Researcher: A tyrosine on a target helix, met by the binder's first and third helices, is the landmark of this site. The target is Cmr5, a CRISPR type III-B/RAMP module-associated protein from the TACK group, and the binder is a 67-residue minibinder.

Target sequence: MKSEIILDDRKIGKIAFELLSKVKRGVEGRRELNKGIRARCRGMYSFFYYSGSLPTLAFIYSKAGEDLIKTTLTRMKEEEFIPPIVKDEDLSYAIYGSLICCFLNEIGVNTDGSLKSIIDVFGEPKDEGTYILDYQILRFAKWIRKFGESLFTGG

Starting binder: NEDDEEDDDELIEAAIRILERAVEETGSPFAKILLDIAKEGKENGLSAAEIEELVLKAWEEAHEEQQ

Predicted starting complex, target first:
């Protein structure tokens, strides 16, 4: 792991806010989708806190499907977020998974959103840097919970 | 909320739990150093942000010898 993987809390919060704001602009007017995104932002923090990154991401992938997460991640990297046309519940999980993948990319952990890339990062012990990564993701998820509450009020 | 005092305690407890697992699973002496920093910081009343800064400094010091 490189030293840049450890971000201070201000930088993590800024990344979370910018990503969620972009998502909000892309899903404006989608009331049920907004509610789903808020629910994922609120609920997934506990999964990360108690179960860690790998089990939580595996759950997210089981709900959204790998292909949707990869598509959503690609859309989330664009200047404007244009949501894929799929069921709102599936998309809410894919958006959350893509937020985590975007954060990983921001801290130098490359992922294309494939399940293999997630397993390569978390699926075997490597060094203490892998565990610091779990903590950084937890910090990100905490900010996502806070901003999800404030930005997605239509629920 | 951003200013919730119990949020700091939750993050510190998570950091310690994660580092304890790192020590157990890797056996790394460096992971033990990081764990000791987090535990001492908690005992001395440091915030999560302060503990994170100390961990970051230890991490950077350990990796500067490879540059």
């Amino acid at each position: 792991m490189k030293s840049e993987i450890i971000l201070d809390d201000r930088k993590i919060g800024k990344i979370a806010f910018e990503l969620l704001s972009k998502v909000k602009r892309g899903v404006e007017g989608r009331r049920e989708l907004n509610k789903g995104i808020r629910a994922r932002c609120r609920g997934m923090y506990s999964f990360f806190y108690y179960s860690g990154s790998l089990p939580t991401l595996a759950f997210i992938y089981s709900k959204a499907g790998e292909d949707l997460i990869k598509t959503t991640l690609t859309r989330m990297k664009e200047e404007e977020f244009i949501p894929p046309i799929v069921k709102d519940e599936d998309l809410s999980y894919a958006i959350y998974g893509s937020l985590i993948c975007c954060f990983l990319n921001e801290i130098g952990v490359n992922t294309d959103g494939s399940l293999k890339s997630i397993i390569d990062v978390f699926g075997e012990p490597k060094d203490e840097g892998t565990y610091i990564l779990d903590y950084q993701i937890l910090r990100f998820a905490k900010w996502i919970r806070k901003f999800g509450e404030s930005l997605f009020t239509g629920g | 909320n951003e200013d919730d005092e119990e949020d700091d305690d939750e993050l510190i407890e998570a950091a310690i739990r994660i580092l304890e697992r790192a020590v157990e699973e890797t056996g790394s002496p460096f992971a033990k150093i990081l764990l000791d920093i987090a535990k001492e910081g908690k005992e001395n009343g440091l915030s999560a942000a302060e503990i994170e800064e100390l961990v970051l400094k230890a991490w950077e010091e350990a990796h500067e010898e490879q540059q």

Modeller: That tyrosine is the target's Tyr135. The structures and outcomes here come from prediction, with no binding measured. Each round is compared with the template, the best design so far.

Researcher: Should the binder combination Glu10 to Phe, Arg17 to Lys, Glu25 to Arg and Ala48 to Phe be avoided?

Modeller: Yes, predicted binding drops. In the template, Glu10 forms a salt bridge with target Lys142, Arg17 hydrogen-bonds to the backbone of target Tyr49, Glu25 hydrogen-bonds to target Tyr131, and Ala48 grazes Tyr135. The variant has no reliable pose, and this round cannot single out a cause.

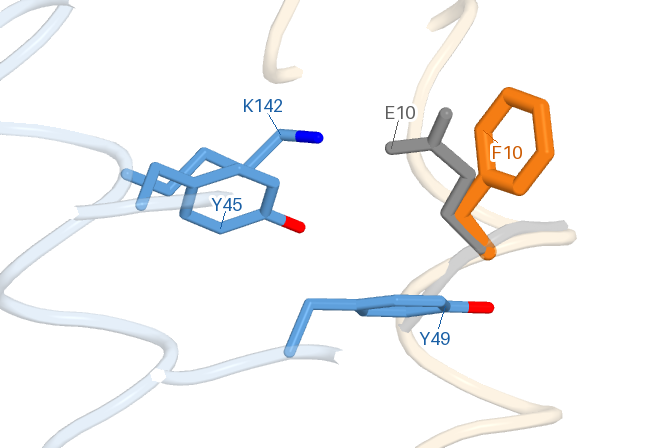
Glu10 to Phe, overlaid on the template's pose near Tyr45, Tyr49 and Lys142, with the old side chain gray, the new one orange and target residues blue. These views use one predicted model apiece and draw its polar contacts as dashes; the text goes by what most predictions agree on, which may be fewer bonds.

Researcher: Explain what Ala15 to Ile does to binding.

Modeller: It leaves predicted binding about unchanged, so the template stays. Ala15 rests against target Tyr135. Isoleucine offers more nonpolar surface, but its placement is too uncertain to say whether that surface meets the ring.

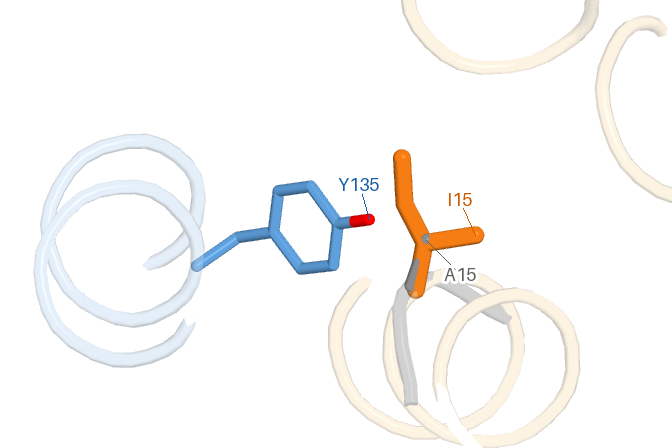
Ala15 to Ile beside target Tyr135.

Researcher: After Glu25 to Gln, how well does this binder bind?

Modeller: About as well as before, by prediction, and Glu25 stays. Glutamine still lies against target Tyr131 but loses the hydrogen bond, suggesting that this bond is dispensable here. Binder Asp7 also loses its salt bridge to target Lys146, and Leu11 its contact with Tyr135.

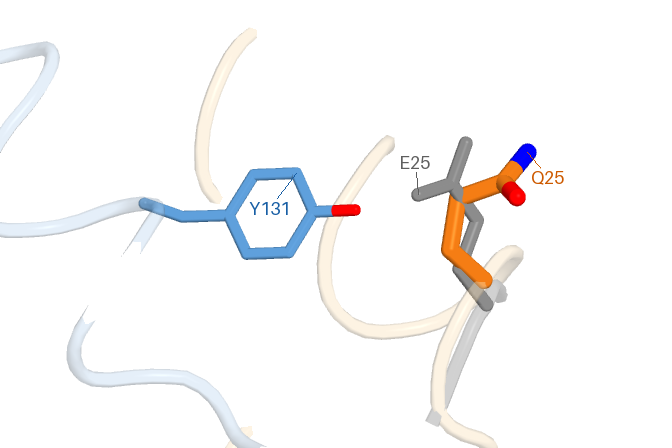
Glu25 to Gln beside target Tyr131.

Researcher: Should Ala22 to Glu with Leu34 to Glu be avoided?

Modeller: Yes, modelled binding falls. Ala22 sits against target Tyr131 and Leu34 against target Glu128. No dependable pose emerges, but added negative charge beside an aromatic ring and an acidic residue could be costly at either position.

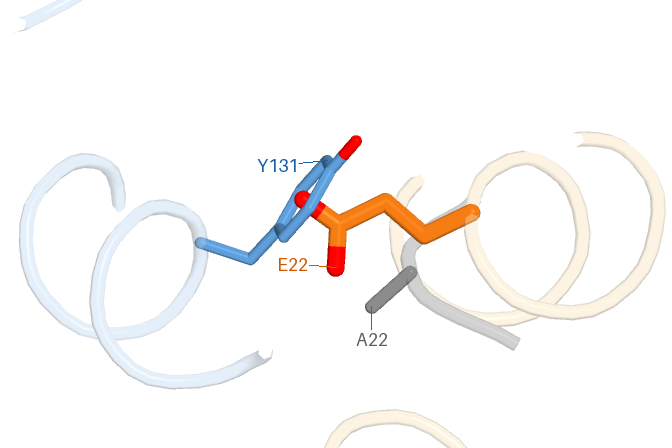
Ala22 to Glu, overlaid on the template's pose beside target Tyr131.

Researcher: Explain the effect of Ala31 to Asn.

Modeller: It is expected to impair binding. Ala31, in the binder's second helix, only brushes target Glu128, and the variant cannot be placed with confidence. Asparagine is larger and less favorable in helices, so it may disturb the local fold.

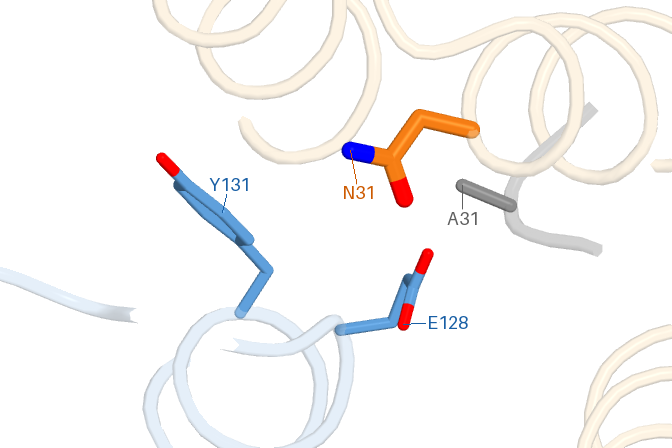
Ala31 to Asn near target Glu128 and Tyr131.

Researcher: How well does it bind after Asn1 to Asp, Arg17 to Glu and Ala22 to Val?

Modeller: Less well, the prediction says. Asn1 has no lasting target contact. Glutamate cannot donate Arg17's hydrogen bond to the target's Tyr49 backbone, and valine might crowd target Tyr131. With the pose unresolved, both explanations remain guesses.

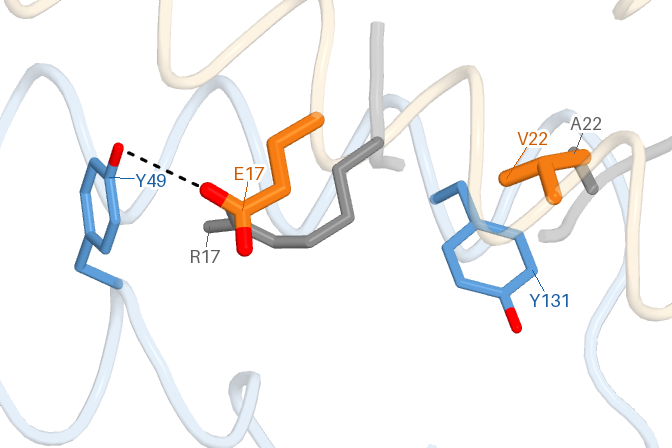
Arg17 to Glu and Ala22 to Val, with target Tyr49 and Tyr131.

Researcher: Should Ala48 to Phe, on its own, be avoided?

Modeller: Yes, computed binding weakens. Ala48 is just within reach of target Tyr135, and a phenyl ring may not fit there, though there is no trustworthy pose to confirm it. This substitution could have contributed to the first round's loss. The starting design remains the template.

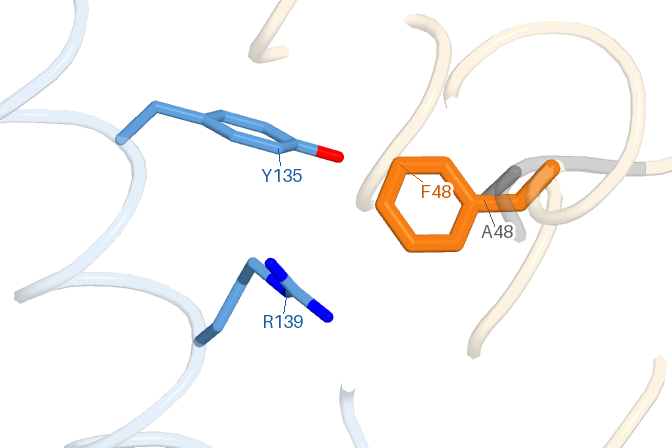
Ala48 to Phe near target Tyr135 and Arg139.

Researcher: Explain what Leu11 to Met does.

Modeller: It enhances predicted binding, and Met11 enters the template. Both side chains nestle among target Tyr135, Leu138, Arg139 and Lys142. Flexible, unbranched methionine may fit better between the ring, the leucine and the nonpolar stems of the basic residues. The gain comes despite binder Glu10 losing its salt bridge to Lys142.

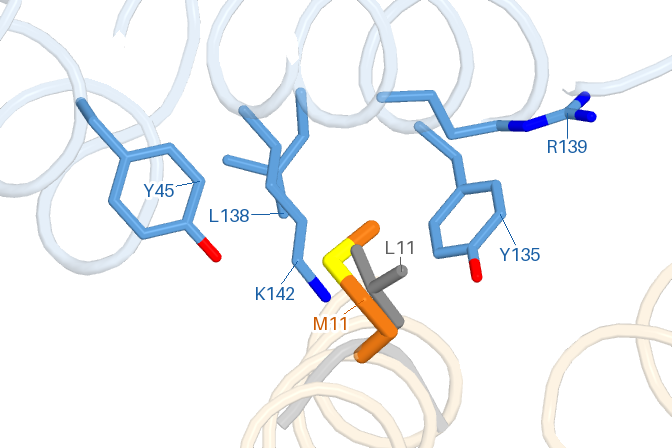
Leu11 to Met among target Tyr45, Tyr135, Leu138, Arg139 and Lys142.

Researcher: After Met11 to Asp, how well does it bind?

Modeller: Far less well in the model, so Met11 stays. Methionine's snug contacts give way to an uncertain pose. Although target Arg139 and Lys142 are positive, this spot seems to need nonpolar bulk, which a short, charged aspartate cannot supply.

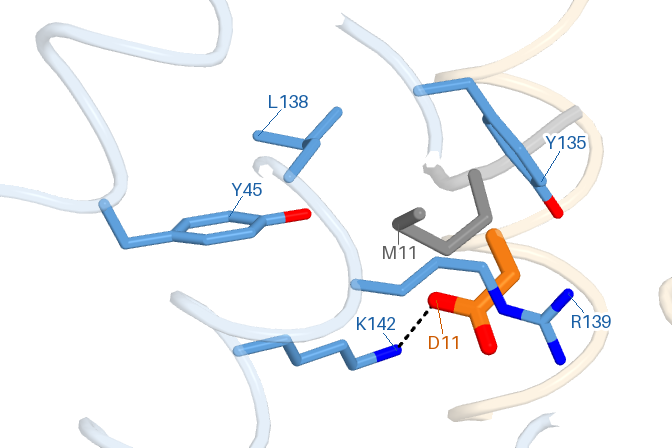
Met11 to Asp among target Tyr45, Tyr135, Leu138, Arg139 and Lys142.

Researcher: Should Ala15 to Leu be avoided?

Modeller: No, it boosts predicted binding and is carried forward. Leucine meets target Tyr135 as alanine does, presumably covering more of the ring. Isoleucine brings no gain in the earlier template, so shape may matter: leucine branches farther from the backbone and suits a helix better.

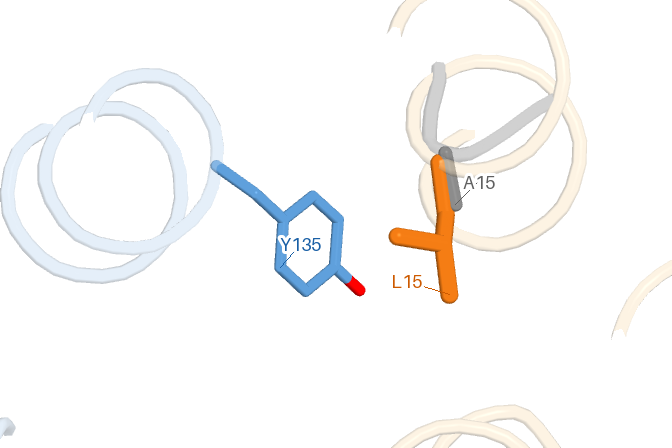
Ala15 to Leu beside target Tyr135.

Researcher: Explain how Glu52 to Asp affects binding.

Modeller: Modelled binding is essentially unchanged, and Glu52 stays. The shorter acid keeps the hydrogen bond to target Tyr135 and the salt bridge to target Arg139, so either length appears to serve. Elsewhere, binder Leu56 loses touch with target Ile132, and binder Glu60 with target Ile6.

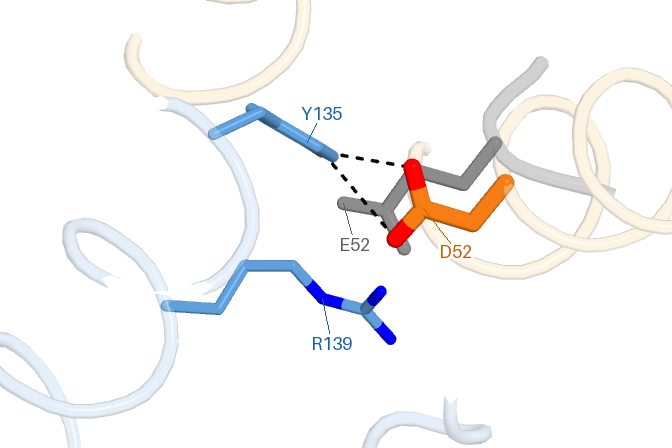
Glu52 to Asp with target Tyr135 and Arg139.

Researcher: After Phe30 to Leu, how well does it bind?

Modeller: Better than before, by prediction, so Leu30 joins the template. By this stage Phe30 hardly reaches target Glu128, whereas leucine settles against it. Binder Trp59 gains a hydrogen bond to Glu128 and contact with target Ile5, although Glu60 leaves Ile6. The smaller side chain may let this end seat more closely.

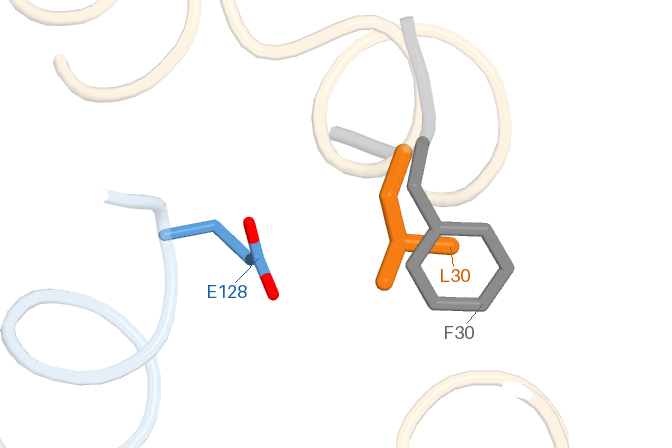
Phe30 to Leu beside target Glu128.

Researcher: Should Arg17 to Leu with Arg21 to Trp be avoided?

Modeller: Yes, expected binding drops. Arg17 lies along target Tyr49 and hydrogen-bonds to its backbone, while leucine only skims it. Tryptophan keeps Arg21's contact with target Tyr131, but binder Glu25 loses its hydrogen bond there. Losing Arg17's grip is a plausible cause, though it is not isolated.

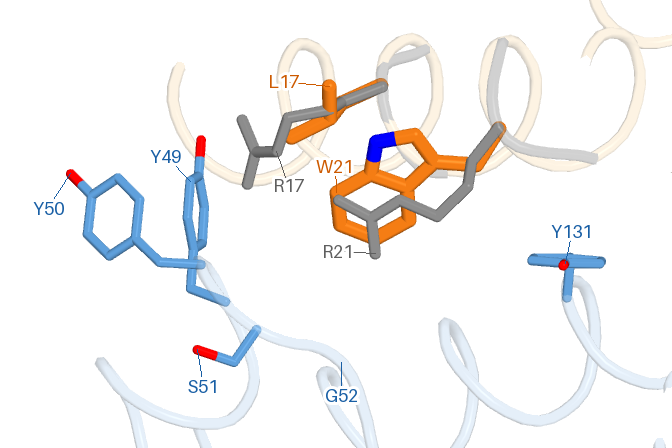
Arg17 to Leu and Arg21 to Trp near target Tyr49, Tyr50 and Tyr131.

Researcher: Explain what Arg21 to His, Ala22 to Val and Gln67 to Ile do together.

Modeller: They severely impair predicted binding. His21 still meets target Tyr131, and Val22 keeps alanine's contacts with Glu128 and Tyr131, but Ile67 loses glutamine's contact with target Lys2. The binder's Asp7 loses its bridge to Lys142, Glu10 its contact with Tyr45, and Glu25 its bond to Tyr131. Binder Glu52 also nears the like-charged target Asp9. Such scattered changes suggest a shifted fit, with no single culprit.

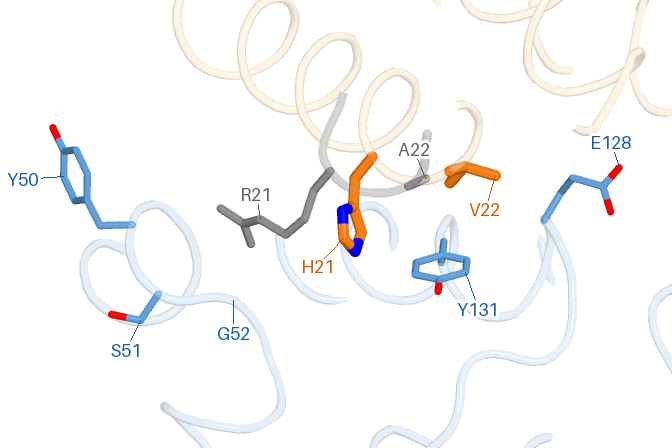
Arg21 to His and Ala22 to Val near target Tyr50, Glu128 and Tyr131.

Researcher: How well does it bind after Leu15 to Val, Ala22 to Gly, Thr26 to Ser and Glu52 to Asp?

Modeller: Much less well in the prediction, so the template stands. Val15 still touches target Tyr135, and Asp52 keeps the acid's bonds. Gly22 loses target Glu128 and scarcely reaches Tyr131, while Ser26 trades target Asp127 for a glancing contact with Lys126. Contacts rearrange along the first helix, with Met11 leaving target Lys142. Asp52 alone is neutral, which points toward thinner packing from the other substitutions, or helix weakening by glycine.

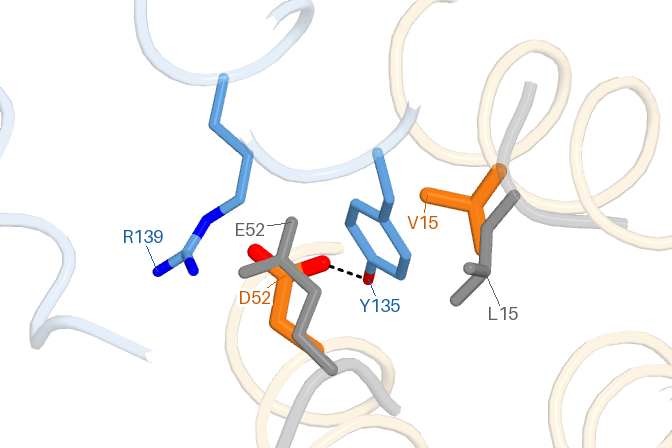
Leu15 to Val and Glu52 to Asp with target Tyr135 and Arg139.

Researcher: Should Glu25 to Asp with Leu56 to Asn be avoided?

Modeller: No, computed binding improves, and both are kept. Asp25 preserves the packing and hydrogen bond with target Tyr131. Leu56 rests on target Ile6 and Ile132, whereas Asn56 lies against Glu4 and Ile6 and hydrogen-bonds to the backbone of Ile5 and Ile6. Binder Glu52 also reaches Ile6, while Trp59 loses its bond to Glu128. An amide suits a loop's exposed backbone, which may explain the gain, but neither substitution is tested alone.

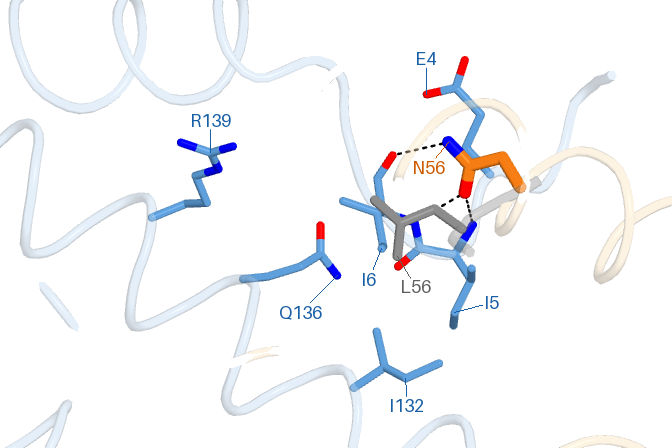
Leu56 to Asn near target Glu4, Ile5, Ile6 and Ile132.

Researcher: Explain what Asp7 to Glu, Asp9 to Arg, Val55 to Ile and Gln66 to Ala do to binding.

Modeller: Together they enhance predicted binding and enter the template. Glu7 keeps the salt bridges to target Lys142 and Lys146, and Ile55 keeps the contact with target Ile6. Binder positions 9 and 66 make no consistent target contact before or after. The contacts don't explain the gain, though glutamate and arginine generally favor helices more than aspartate does.

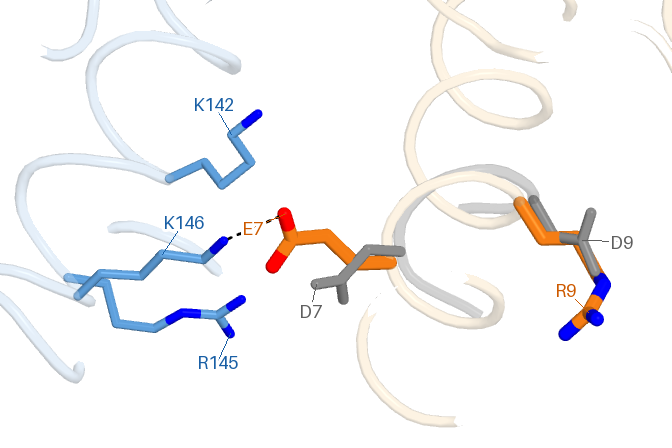
Asp7 to Glu and Asp9 to Arg, with target Lys142, Arg145 and Lys146.

Researcher: After Glu6 to Ala, Glu40 to Ser and Leu54 to Lys, how well does it bind?

Modeller: Better, according to the model, and all three are kept. None of these binder positions holds a contact with the target, before or after. The set makes the binder less negative and may affect its fold, but the interface offers no explanation.

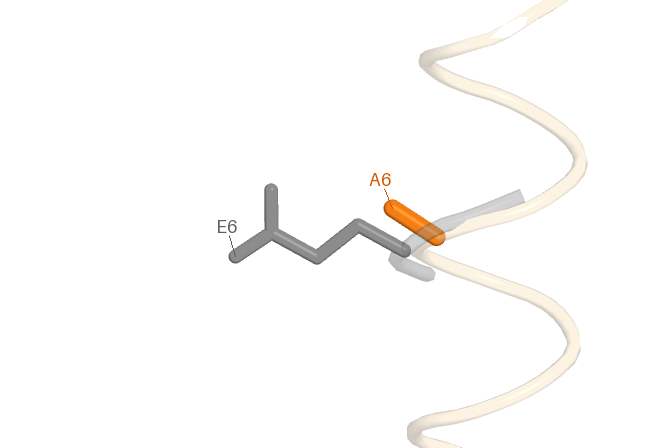
Glu6 to Ala, with no target residue near enough to be drawn.

Researcher: Should Ile18 to Tyr be avoided?

Modeller: Not necessarily; it is predicted to be neutral, and Ile18 stays. Isoleucine lies across target Tyr131, Asp134 and Tyr135. Tyrosine gives up Tyr131, adds Leu138 and hydrogen-bonds to the target backbone at Phe48 and Tyr49. The gains and the loss may cancel.

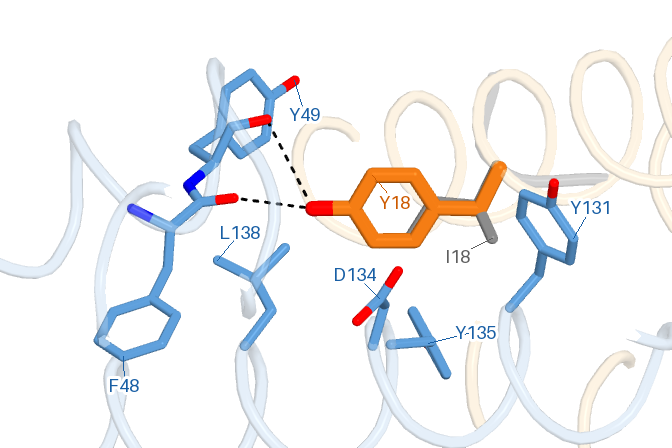
Ile18 to Tyr among target Phe48, Tyr49, Tyr131, Asp134, Tyr135 and Leu138.

Researcher: Which design comes out best overall?

Modeller: The template that includes Ala6, Ser40 and Lys54. Its modelled interface is confident, and it is predicted to bind far better than the starting design.

Final binder: NEDDEAEDREMIEALIRILERAVEDTGSPLAKILLDIAKSGKENGLSAAEIEEKINKAWEEAHEEAQ

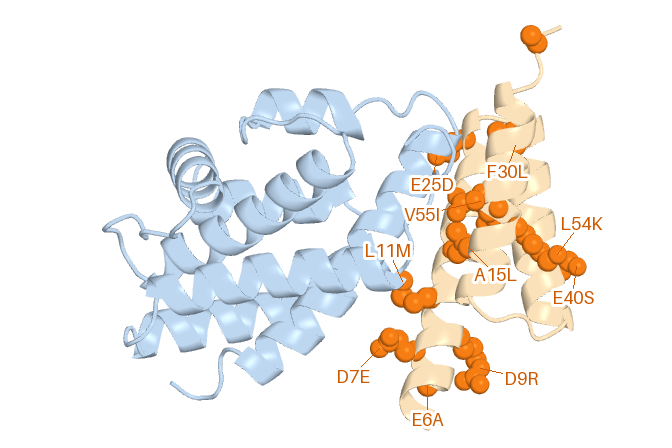
The final complex, with the target pale blue, the binder pale orange and side chains that differ from the start as orange spheres.

Researcher: What does this target want from a binder?

Modeller: The predictions favor nonpolar side chains of the right shape around target Tyr135: methionine at binder position 11, leucine at 15, and isoleucine at 18, where tyrosine also serves. At target Glu128, they prefer leucine to phenylalanine at binder position 30, with binder Trp59 packing nearby.

Polar contacts surround this center. The favored design has an acid at 7 for target Lys142 and Lys146, Glu10 and Arg17 for target Tyr45 and Tyr49, and an acid of either length at 52 for Tyr135 and Arg139. Binder Arg21, Ala22 and Asp25 meet target Tyr131. Asn56 bonds to the target's N-terminal loop, though its benefit is seen only alongside Asp25.

The predictions disfavor aspartate at 11, asparagine at 31 and phenylalanine at 48. Every variant replacing Arg17, Arg21 or Ala22 also fares worse, but always with other substitutions present, so the case for preserving those residues is more tentative.